The target is a bacterial DUF1963 domain-containing protein.

Target sequence: MRWPWSAAPLPRLEDAQADVVLQDLLSRDGARITDAARTVAWLFSPSSLEALATHADLIEQRCQGIALGGMLISNQAHLKAALKRLRYWRAREGCLCALNPGYPFFDPRRLLEQGQMRLLSVGEAEGGWGECHAVACAQCGRHWQAIDREYHYPWWEWMAA

Starting minibinder sequence: NGEAEEDEAIQAFFIRVFDALFEEFEEQNPGASPKAKRAAFRAIREFMEEYREELIEIWYALQ

The two are predicted to dock like this:
Amino acid sequence: MRWPWSAAPLPRLEDAQADVVLQDLLSRDGARITDAARTVAWLFSPSSLEALATHADLIEQRCQGIALGGMLISNQAHLKAALKRLRYWRAREGCLCALNPGYPFFDPRRLLEQGQMRLLSVGEAEGGWGECHAVACAQCGRHWQAIDREYHYPWWEWMAA
Amino acid sequence: NGEAEEDEAIQAFFIRVFDALFEEFEEQNPGASPKAKRAAFRAIREFMEEYREELIEIWYALQ
């Protein structure tokens, strides 16, 4: 019989907030994983990204087979976005804004408030469904349109302009 | 693995419930504006979230 303490210890991070996120992602608890994945999907801090990205493969391995739940969209969407962001960062692929089309919950108004985007214009989406934000990435200058969409759940469609 | 497959089946059921409720809304409100449709989406989501556990019990009963 193997004792519970005989397993290899999980990695820890010096930054306490990043370490909480890592421990939640490694916890095998669906709610903790989901909340932490949402946090990582919105992460811009280079030091936090660097620390967490080291463990992307371990995170994926620890989350295998765990039901994350959801209702009208699977909470797996948050974990997939988080892992993609960490791996993108680790590979030095380019500006984080390139990841915006892959995650429906990137609200341009929140990105504007955080200073990650600069506002170019606001218009009405075709048919009166909501707003269309034309924005420029504050880091790389790339132009985007973020279109308010909604059906089963509210989401934003990001298109390069 | 079996928990993840069950999770996907229950999510598919939730989609079917949403679609059925919205179809009823459209039958009762032909020509509804985009604003009215979005309000219906939100009302349906709020109803389903309030009765989430009951909906899951119904799914189990249907198996």

All structures and binding outcomes described here are computed predictions, not measurements.

Q: How does predicted affinity change on taking the binder's phenylalanine 14 to valine?

A: It falls sharply, so the starting design remains the running best. In helix 1, Phe14 rests against target Met71. Valine keeps that contact and also reaches target Leu72, but the binder's Ile15 loses its own contact with Leu72. A small branched side chain probably cannot replace the broad aromatic face that suits a methionine.

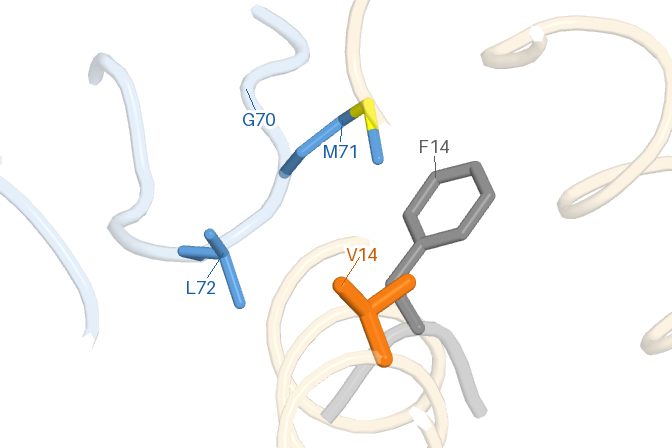
Phenylalanine 14 (gray) to valine (orange), with target Gly70, Met71 and Leu72 in blue. Each close-up shows one of several predicted models, with close polar atoms joined by dashes; the discussion ignores those that don't recur across predictions.

Q: Is aspartate 19 to glutamine beneficial, detrimental or neutral?

A: Detrimental in the prediction, and it is dropped. The binder's Asp19, in helix 1, hydrogen-bonds to target His152, whereas glutamine finds no lasting partner. Binder Ile15 and Phe18 also lose contact with His152, suggesting that the short carboxylate helps seat the histidine against this helix.

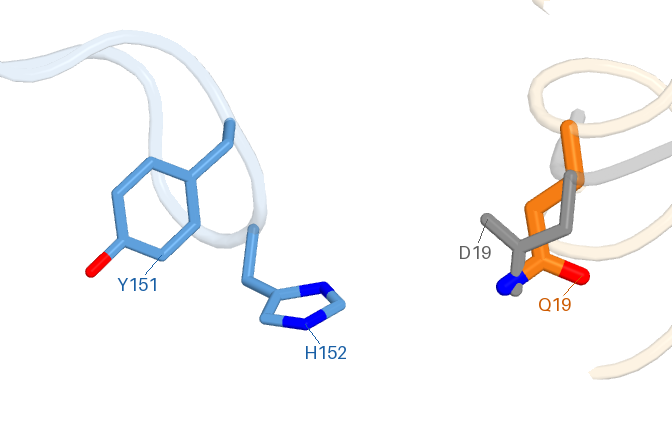
Aspartate 19 to glutamine, beside target Tyr151 and His152.

Q: Is taking phenylalanine 14 to alanine worth it?

A: Probably not; binding is predicted to fall, and Phe14 stays. Alanine still touches target Met71, and binder Leu55 joins it, but binder Arg52 loses its hydrogen bond to target Gly70. The ring again seems to matter, although the contacts do not explain why alanine costs less than valine.

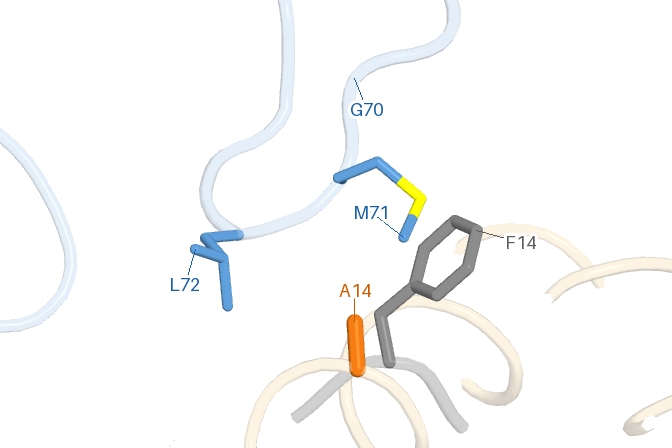
Phenylalanine 14 to alanine, beside target Gly70, Met71 and Leu72.

Q: How should arginine 52 to lysine compare with the running best?

A: Binding is expected to be comparable, and arginine is retained. In helix 2, Arg52 donates a hydrogen bond to the backbone of target Gly70 and lies against Met71. The shorter lysine only grazes both, so these contacts appear to add little.

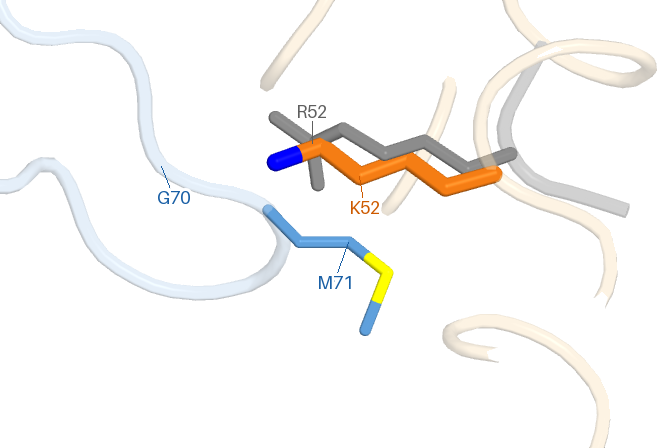
Arginine 52 to lysine, beside target Gly70 and Met71.

Q: What does aspartate 7 to tyrosine do to predicted affinity?

A: It holds steady, and the substitution is not kept. Asp7, in helix 1, touches target Ala67 and hydrogen-bonds to the Gly69 backbone. Tyrosine instead lies over target Gly69 and Gly70 and bonds to the Gly70 backbone, while binder Arg52 loses its bond there. The gains and losses may cancel.

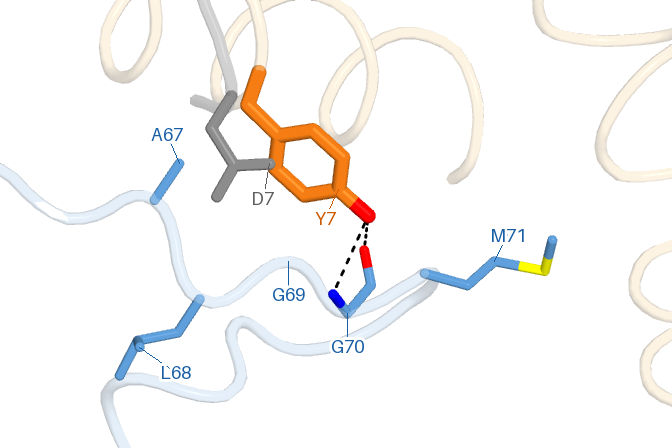
Aspartate 7 to tyrosine, along the target loop from Ala67 to Met71.

Q: Together, are asparagine 1 to tyrosine, phenylalanine 14 to methionine and phenylalanine 18 to leucine beneficial, detrimental or neutral?

A: Strongly detrimental, by prediction, and none is kept. The binder's Tyr1 has no stable contact, and its Met14 still meets target Met71. In helix 1, Leu18 keeps target Leu72 and His152 but loses Tyr151, as do binder Phe22 and Arg45. Losing Tyr151 is a plausible cause, though this step isolates no single substitution.

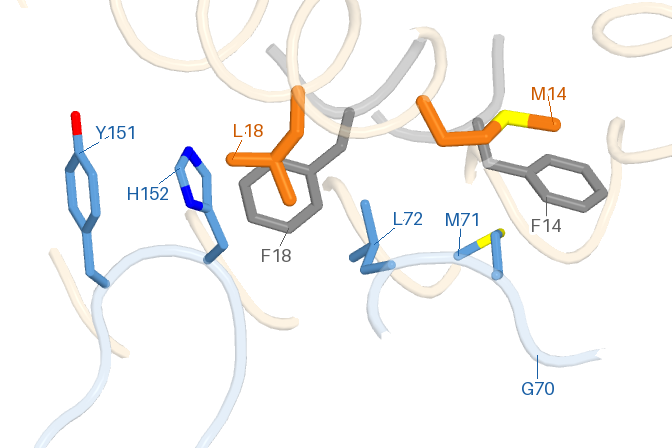
Phenylalanine 18 to leucine and phenylalanine 14 to methionine, near target Met71, Leu72, Tyr151 and His152.

Q: Is it worth combining aspartate 19 to leucine, phenylalanine 22 to valine and arginine 52 to phenylalanine?

A: Probably not; predicted binding drops steeply, and the set is discarded. Leu19 cannot hydrogen-bond to target His152, and Val22, in helix 1, falls short of target Tyr151. Phe52 still touches target Met71 but cannot bond to Gly70. Since that last bond seemed dispensable earlier, the helix 1 changes are the likelier culprits.

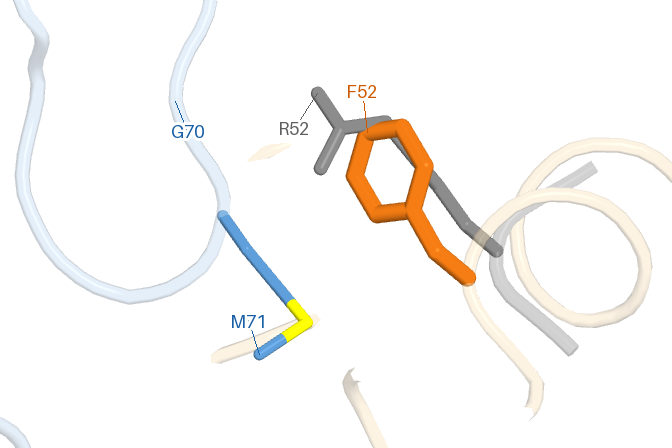
Arginine 52 to phenylalanine, beside target Gly70 and Met71.

Q: What is expected of phenylalanine 18 to threonine, relative to the running best?

A: Binding is expected to be badly impaired, so Phe18 stays. Its ring spans target Leu72, Tyr151 and His152, while threonine reaches only His152. Binder Phe22 also loses target Tyr151, and binder Phe41 loses target Trp129. A small polar residue seems unable to bridge the two target loops.

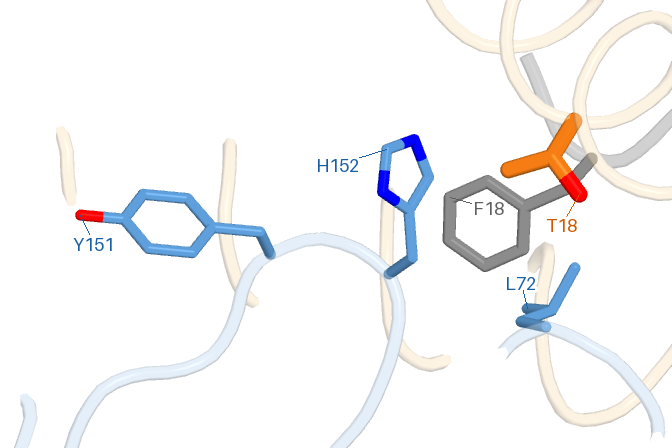
Phenylalanine 18 to threonine, beside target Leu72, Tyr151 and His152.

Q: How does predicted affinity respond to asparagine 1 to leucine?

A: It stays about level, and the running best is unchanged. At the tip of the binder's opening loop, Asn1 only brushes target Gly65, and leucine makes no lasting contact. There is apparently little to lose here.

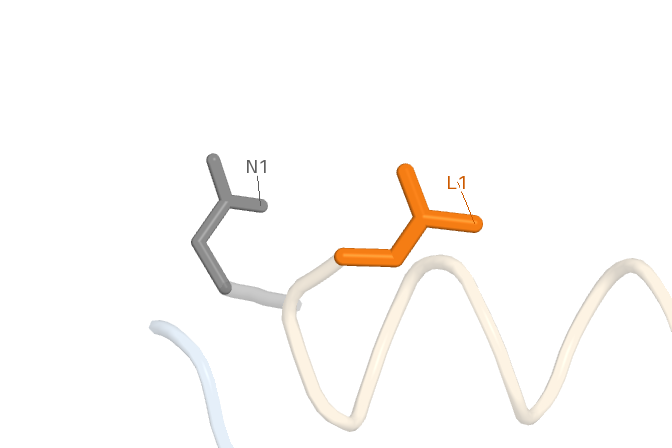
Asparagine 1 to leucine, with the old binder laid onto the new pose and no target residue near enough to draw.

Q: Are alanine 4 to asparagine, aspartate 19 to histidine and arginine 45 to histidine jointly beneficial, detrimental or neutral?

A: They are predicted to be severely detrimental and are dropped. The variant cannot be placed reliably on the target, so its contacts are unknown. In the running best, Arg45 of helix 2 forms a salt bridge with target Glu150, bonds to the Tyr151 backbone and touches Leu72 and Tyr153. Histidine, shorter and mostly uncharged, is unlikely to do all that, but the other substitutions may share the blame.

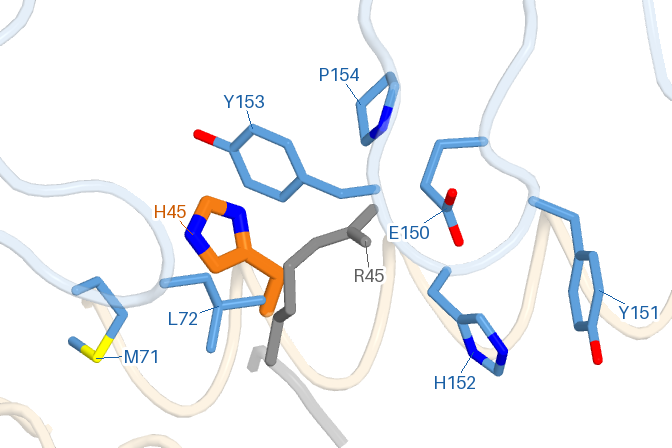
Arginine 45 to histidine, near target Leu72 and Glu150 through Pro154.

Q: Is taking alanine 4 to glutamate worth it?

A: Probably, yes. A gain in binding is predicted, and this becomes the running best. In the opening loop, Ala4 only skims target Gly65 and Ala67. The longer glutamate lies against Gly65 and hydrogen-bonds to its backbone, as binder Asn1 now does too. These bonds accompany the gain but are not necessarily its cause.

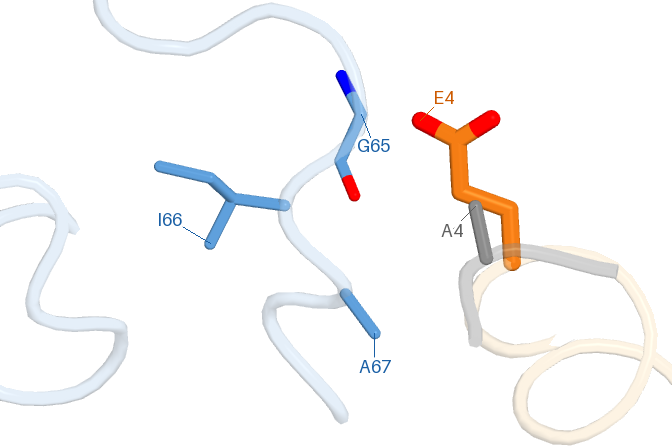
Alanine 4 to glutamate, beside target Gly65, Ile66 and Ala67.

Q: How should aspartate 7 to histidine, glutamine 11 to threonine and phenylalanine 18 to methionine fare against the running best?

A: Much weaker binding is expected, and none carries forward. No trustworthy bound arrangement emerges. The replaced helix 1 residues had engaged target Ala67 and Gly69 (Asp7), Ile73 (Gln11), and Leu72 and His152 (Phe18). The result fits earlier losses on replacing Phe18, without singling it out.

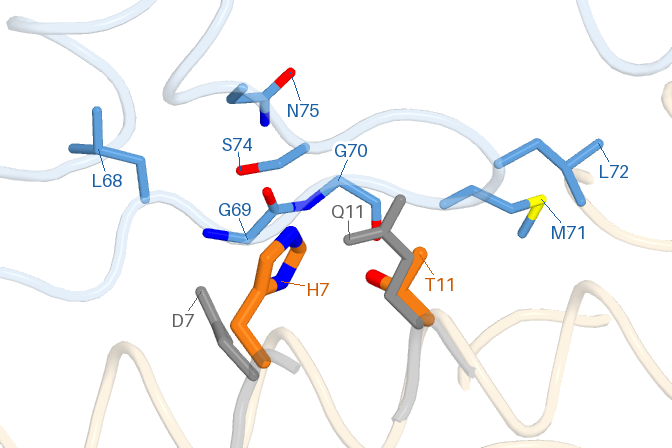
Aspartate 7 to histidine and glutamine 11 to threonine, laid onto the earlier pose near target Leu68 through Leu72 and Ser74.

Q: What happens to predicted affinity with glutamate 4 to leucine?

A: It rises, and Leu4 enters the running best. Leucine gives up the hydrogen bond to target Gly65 and only lightly touches Gly65, Ile66, Ala67 and Gln76, while binder Arg38 gains contact with target Glu150. Glutamate's bond therefore seems unnecessary, but the contacts do not clearly explain the improvement.

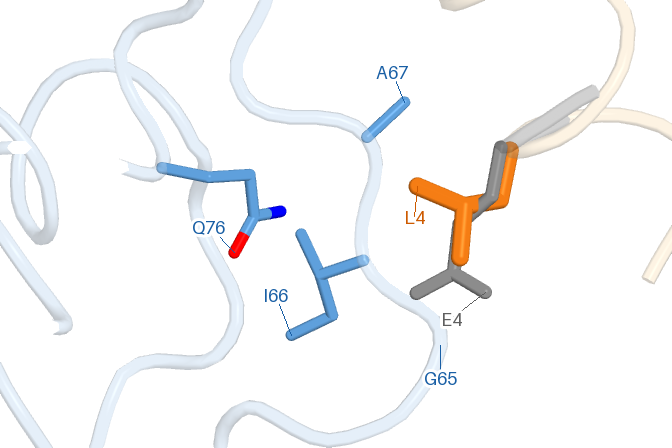
Glutamate 4 to leucine, beside target Gly65, Ile66, Ala67 and Gln76.

Q: Is the combination of leucine 4 to threonine, glutamine 11 to leucine and arginine 38 to lysine beneficial, detrimental or neutral?

A: Beneficial in the prediction, and all three carry forward. Where Gln11 touched only target Ser74, Leu11 also meets Met71 and Leu72. In helix 2, Lys38 keeps the contacts with target Trp129 and the salt bridge to Asp148, but loses the bridge to Glu150. Thr4 has no stable contact, though neighboring Glu3 now bonds to the backbone of target Leu68 and Gly69. Better hydrophobic packing by Leu11 may contribute, but the credit cannot be divided.

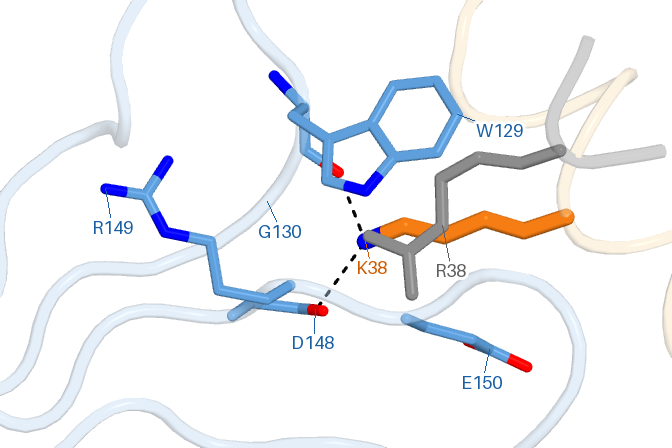
Arginine 38 to lysine, near target Trp129, Asp148 and Glu150.

Q: Are asparagine 1 to serine, arginine 45 to lysine and arginine 52 to leucine worth making together?

A: Probably not; a large loss of binding is predicted, and they are discarded. The binder's placement becomes uncertain. Positions 1 and 52 each tolerated an earlier substitution, so suspicion falls on position 45. Lysine keeps the charge but may not match arginine's ability to pair with target Glu150 while bonding to the backbone of Tyr151 and His152.

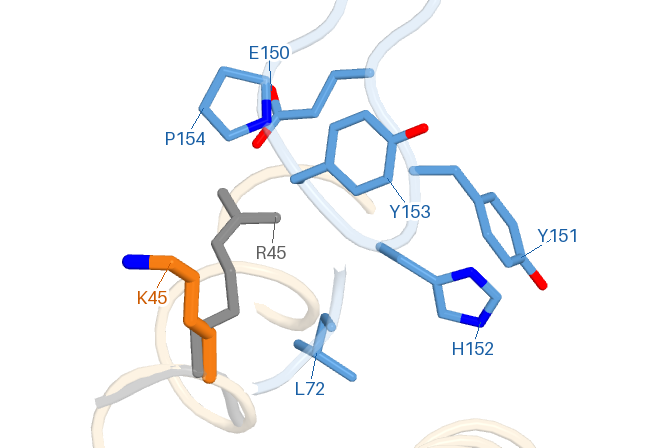
Arginine 45 to lysine, laid onto the earlier pose near target Leu72 and Glu150 through Pro154.

Q: Relative to the running best, what is expected of aspartate 19 to glutamate, lysine 38 to glycine and glutamate 49 to serine?

A: Predicted binding is greatly impaired, and the running best stands. There is no dependable complex to inspect. Glycine removes the side chain that meets target Trp129 and Asp148 and may destabilize helix 2, while Glu19 may be too long for the bond to target His152. Binder Glu49 had only grazed target Met71.

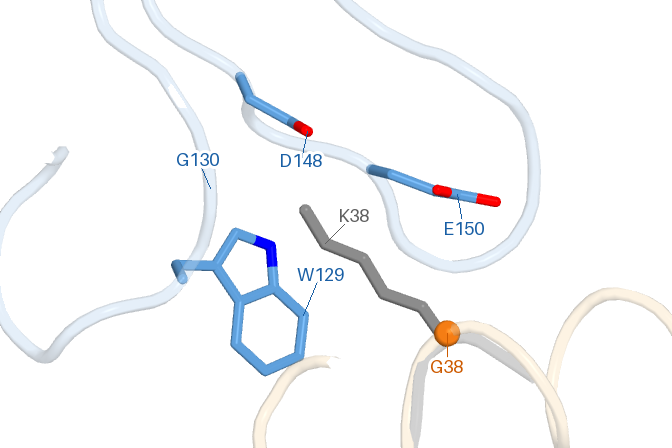
Lysine 38 to glycine, laid onto the earlier pose near target Trp129, Asp148 and Glu150.

Q: How does predicted affinity change with glutamate 3 to aspartate, alanine 20 to tyrosine and arginine 52 to glutamate?

A: It falls sharply, and none is kept. In the opening loop, Asp3 keeps the bond to target Leu68 and trades that to Gly69 for bonds to Ser74 and Gln76. Position 20, in helix 1, has no lasting contact either way. Glu52 still touches target Met71 but loses the Gly70 bond, and binder Phe18 loses target Tyr151. That lost packing or the charge reversal could be responsible.

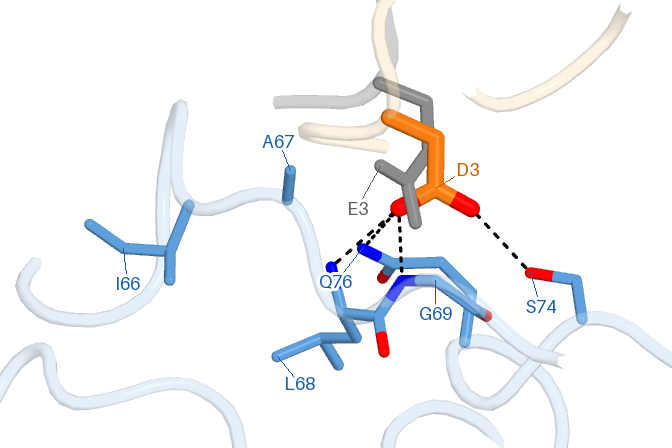
Glutamate 3 to aspartate, near target Leu68, Gly69, Ser74 and Gln76.

Q: Are leucine 11 to glutamate, lysine 38 to arginine and arginine 52 to lysine together beneficial, detrimental or neutral?

A: Strongly detrimental, as modelled, and they are dropped. Glu11 merely brushes target Gly69, Gly70 and Met71, giving up leucine's packing. Arg38 holds target Trp129 but lacks the Asp148 salt bridge, and Lys52 touches target Met71 without bonding to Gly70. Both were tolerated earlier, so a charge beside the target's hydrophobic Met71 and Leu72 is the leading suspect.

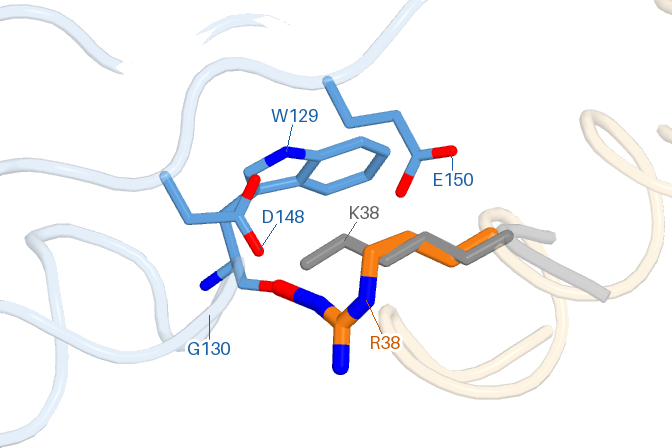
Lysine 38 to arginine, near target Trp129, Asp148 and Glu150.

Q: Is arginine 52 to lysine, on its own, worth making in this running best?

A: Not for binding; no real change is expected, and Arg52 stays. Lysine loses the hydrogen bond to target Gly70 and the contact with Met71, barely reaching Gly70. This suggests that the previous step's loss involves position 11 or 38.

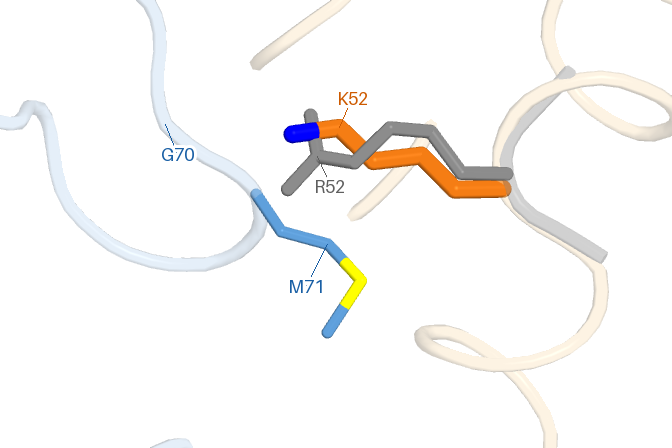
Arginine 52 to lysine, with target Gly70 and Met71.

Q: Which design is best overall?

A: The one carrying alanine 4 to threonine, glutamine 11 to leucine and arginine 38 to lysine. It is predicted to bind far better than the start, with a confidently modelled interface.

Final sequence: NGETEEDEAILAFFIRVFDALFEEFEEQNPGASPKAKKAAFRAIREFMEEYREELIEIWYALQ

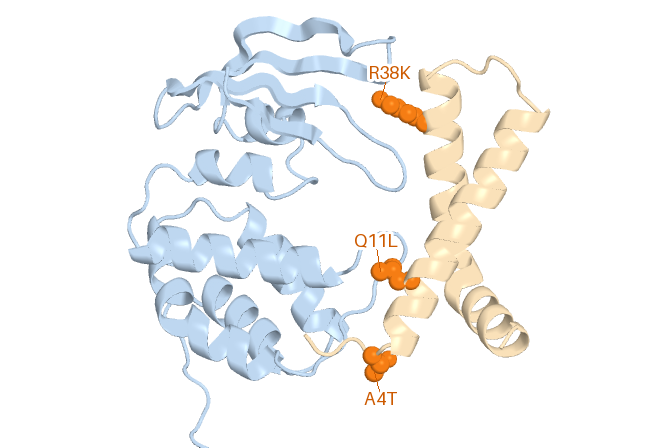
The final complex, with the target pale blue, the binder pale orange and side chains that differ from the start as orange spheres.

Q: What does this target want from a binder?

A: On binder helix 1, the predictions favor phenylalanines at 14 and 18, covering target Met71, Leu72, Tyr151 and His152, and aspartate at 19 to bond with His152. Leucine at 11 and phenylalanine at 22 extend this hydrophobic face, though they were tested only in combinations.

On helix 2, the favored design offers positive charges to target Asp148 and Glu150 through Lys38, Arg42 and Arg45, while binder Pro34, Lys37, Lys38 and Phe41 surround target Trp129. Arg45 looks hard to replace, again judging from combinations. There is more freedom at binder positions 1 and 7, lysine serves about as well as arginine at 52, and position 4 does better with glutamate or leucine than with alanine.

The predictions argue against shrinking the binder's interface aromatics or replacing Asp19. More tentatively, they also argue against negative charge at 11 or 52, glycine at 38, and histidine or lysine at 45.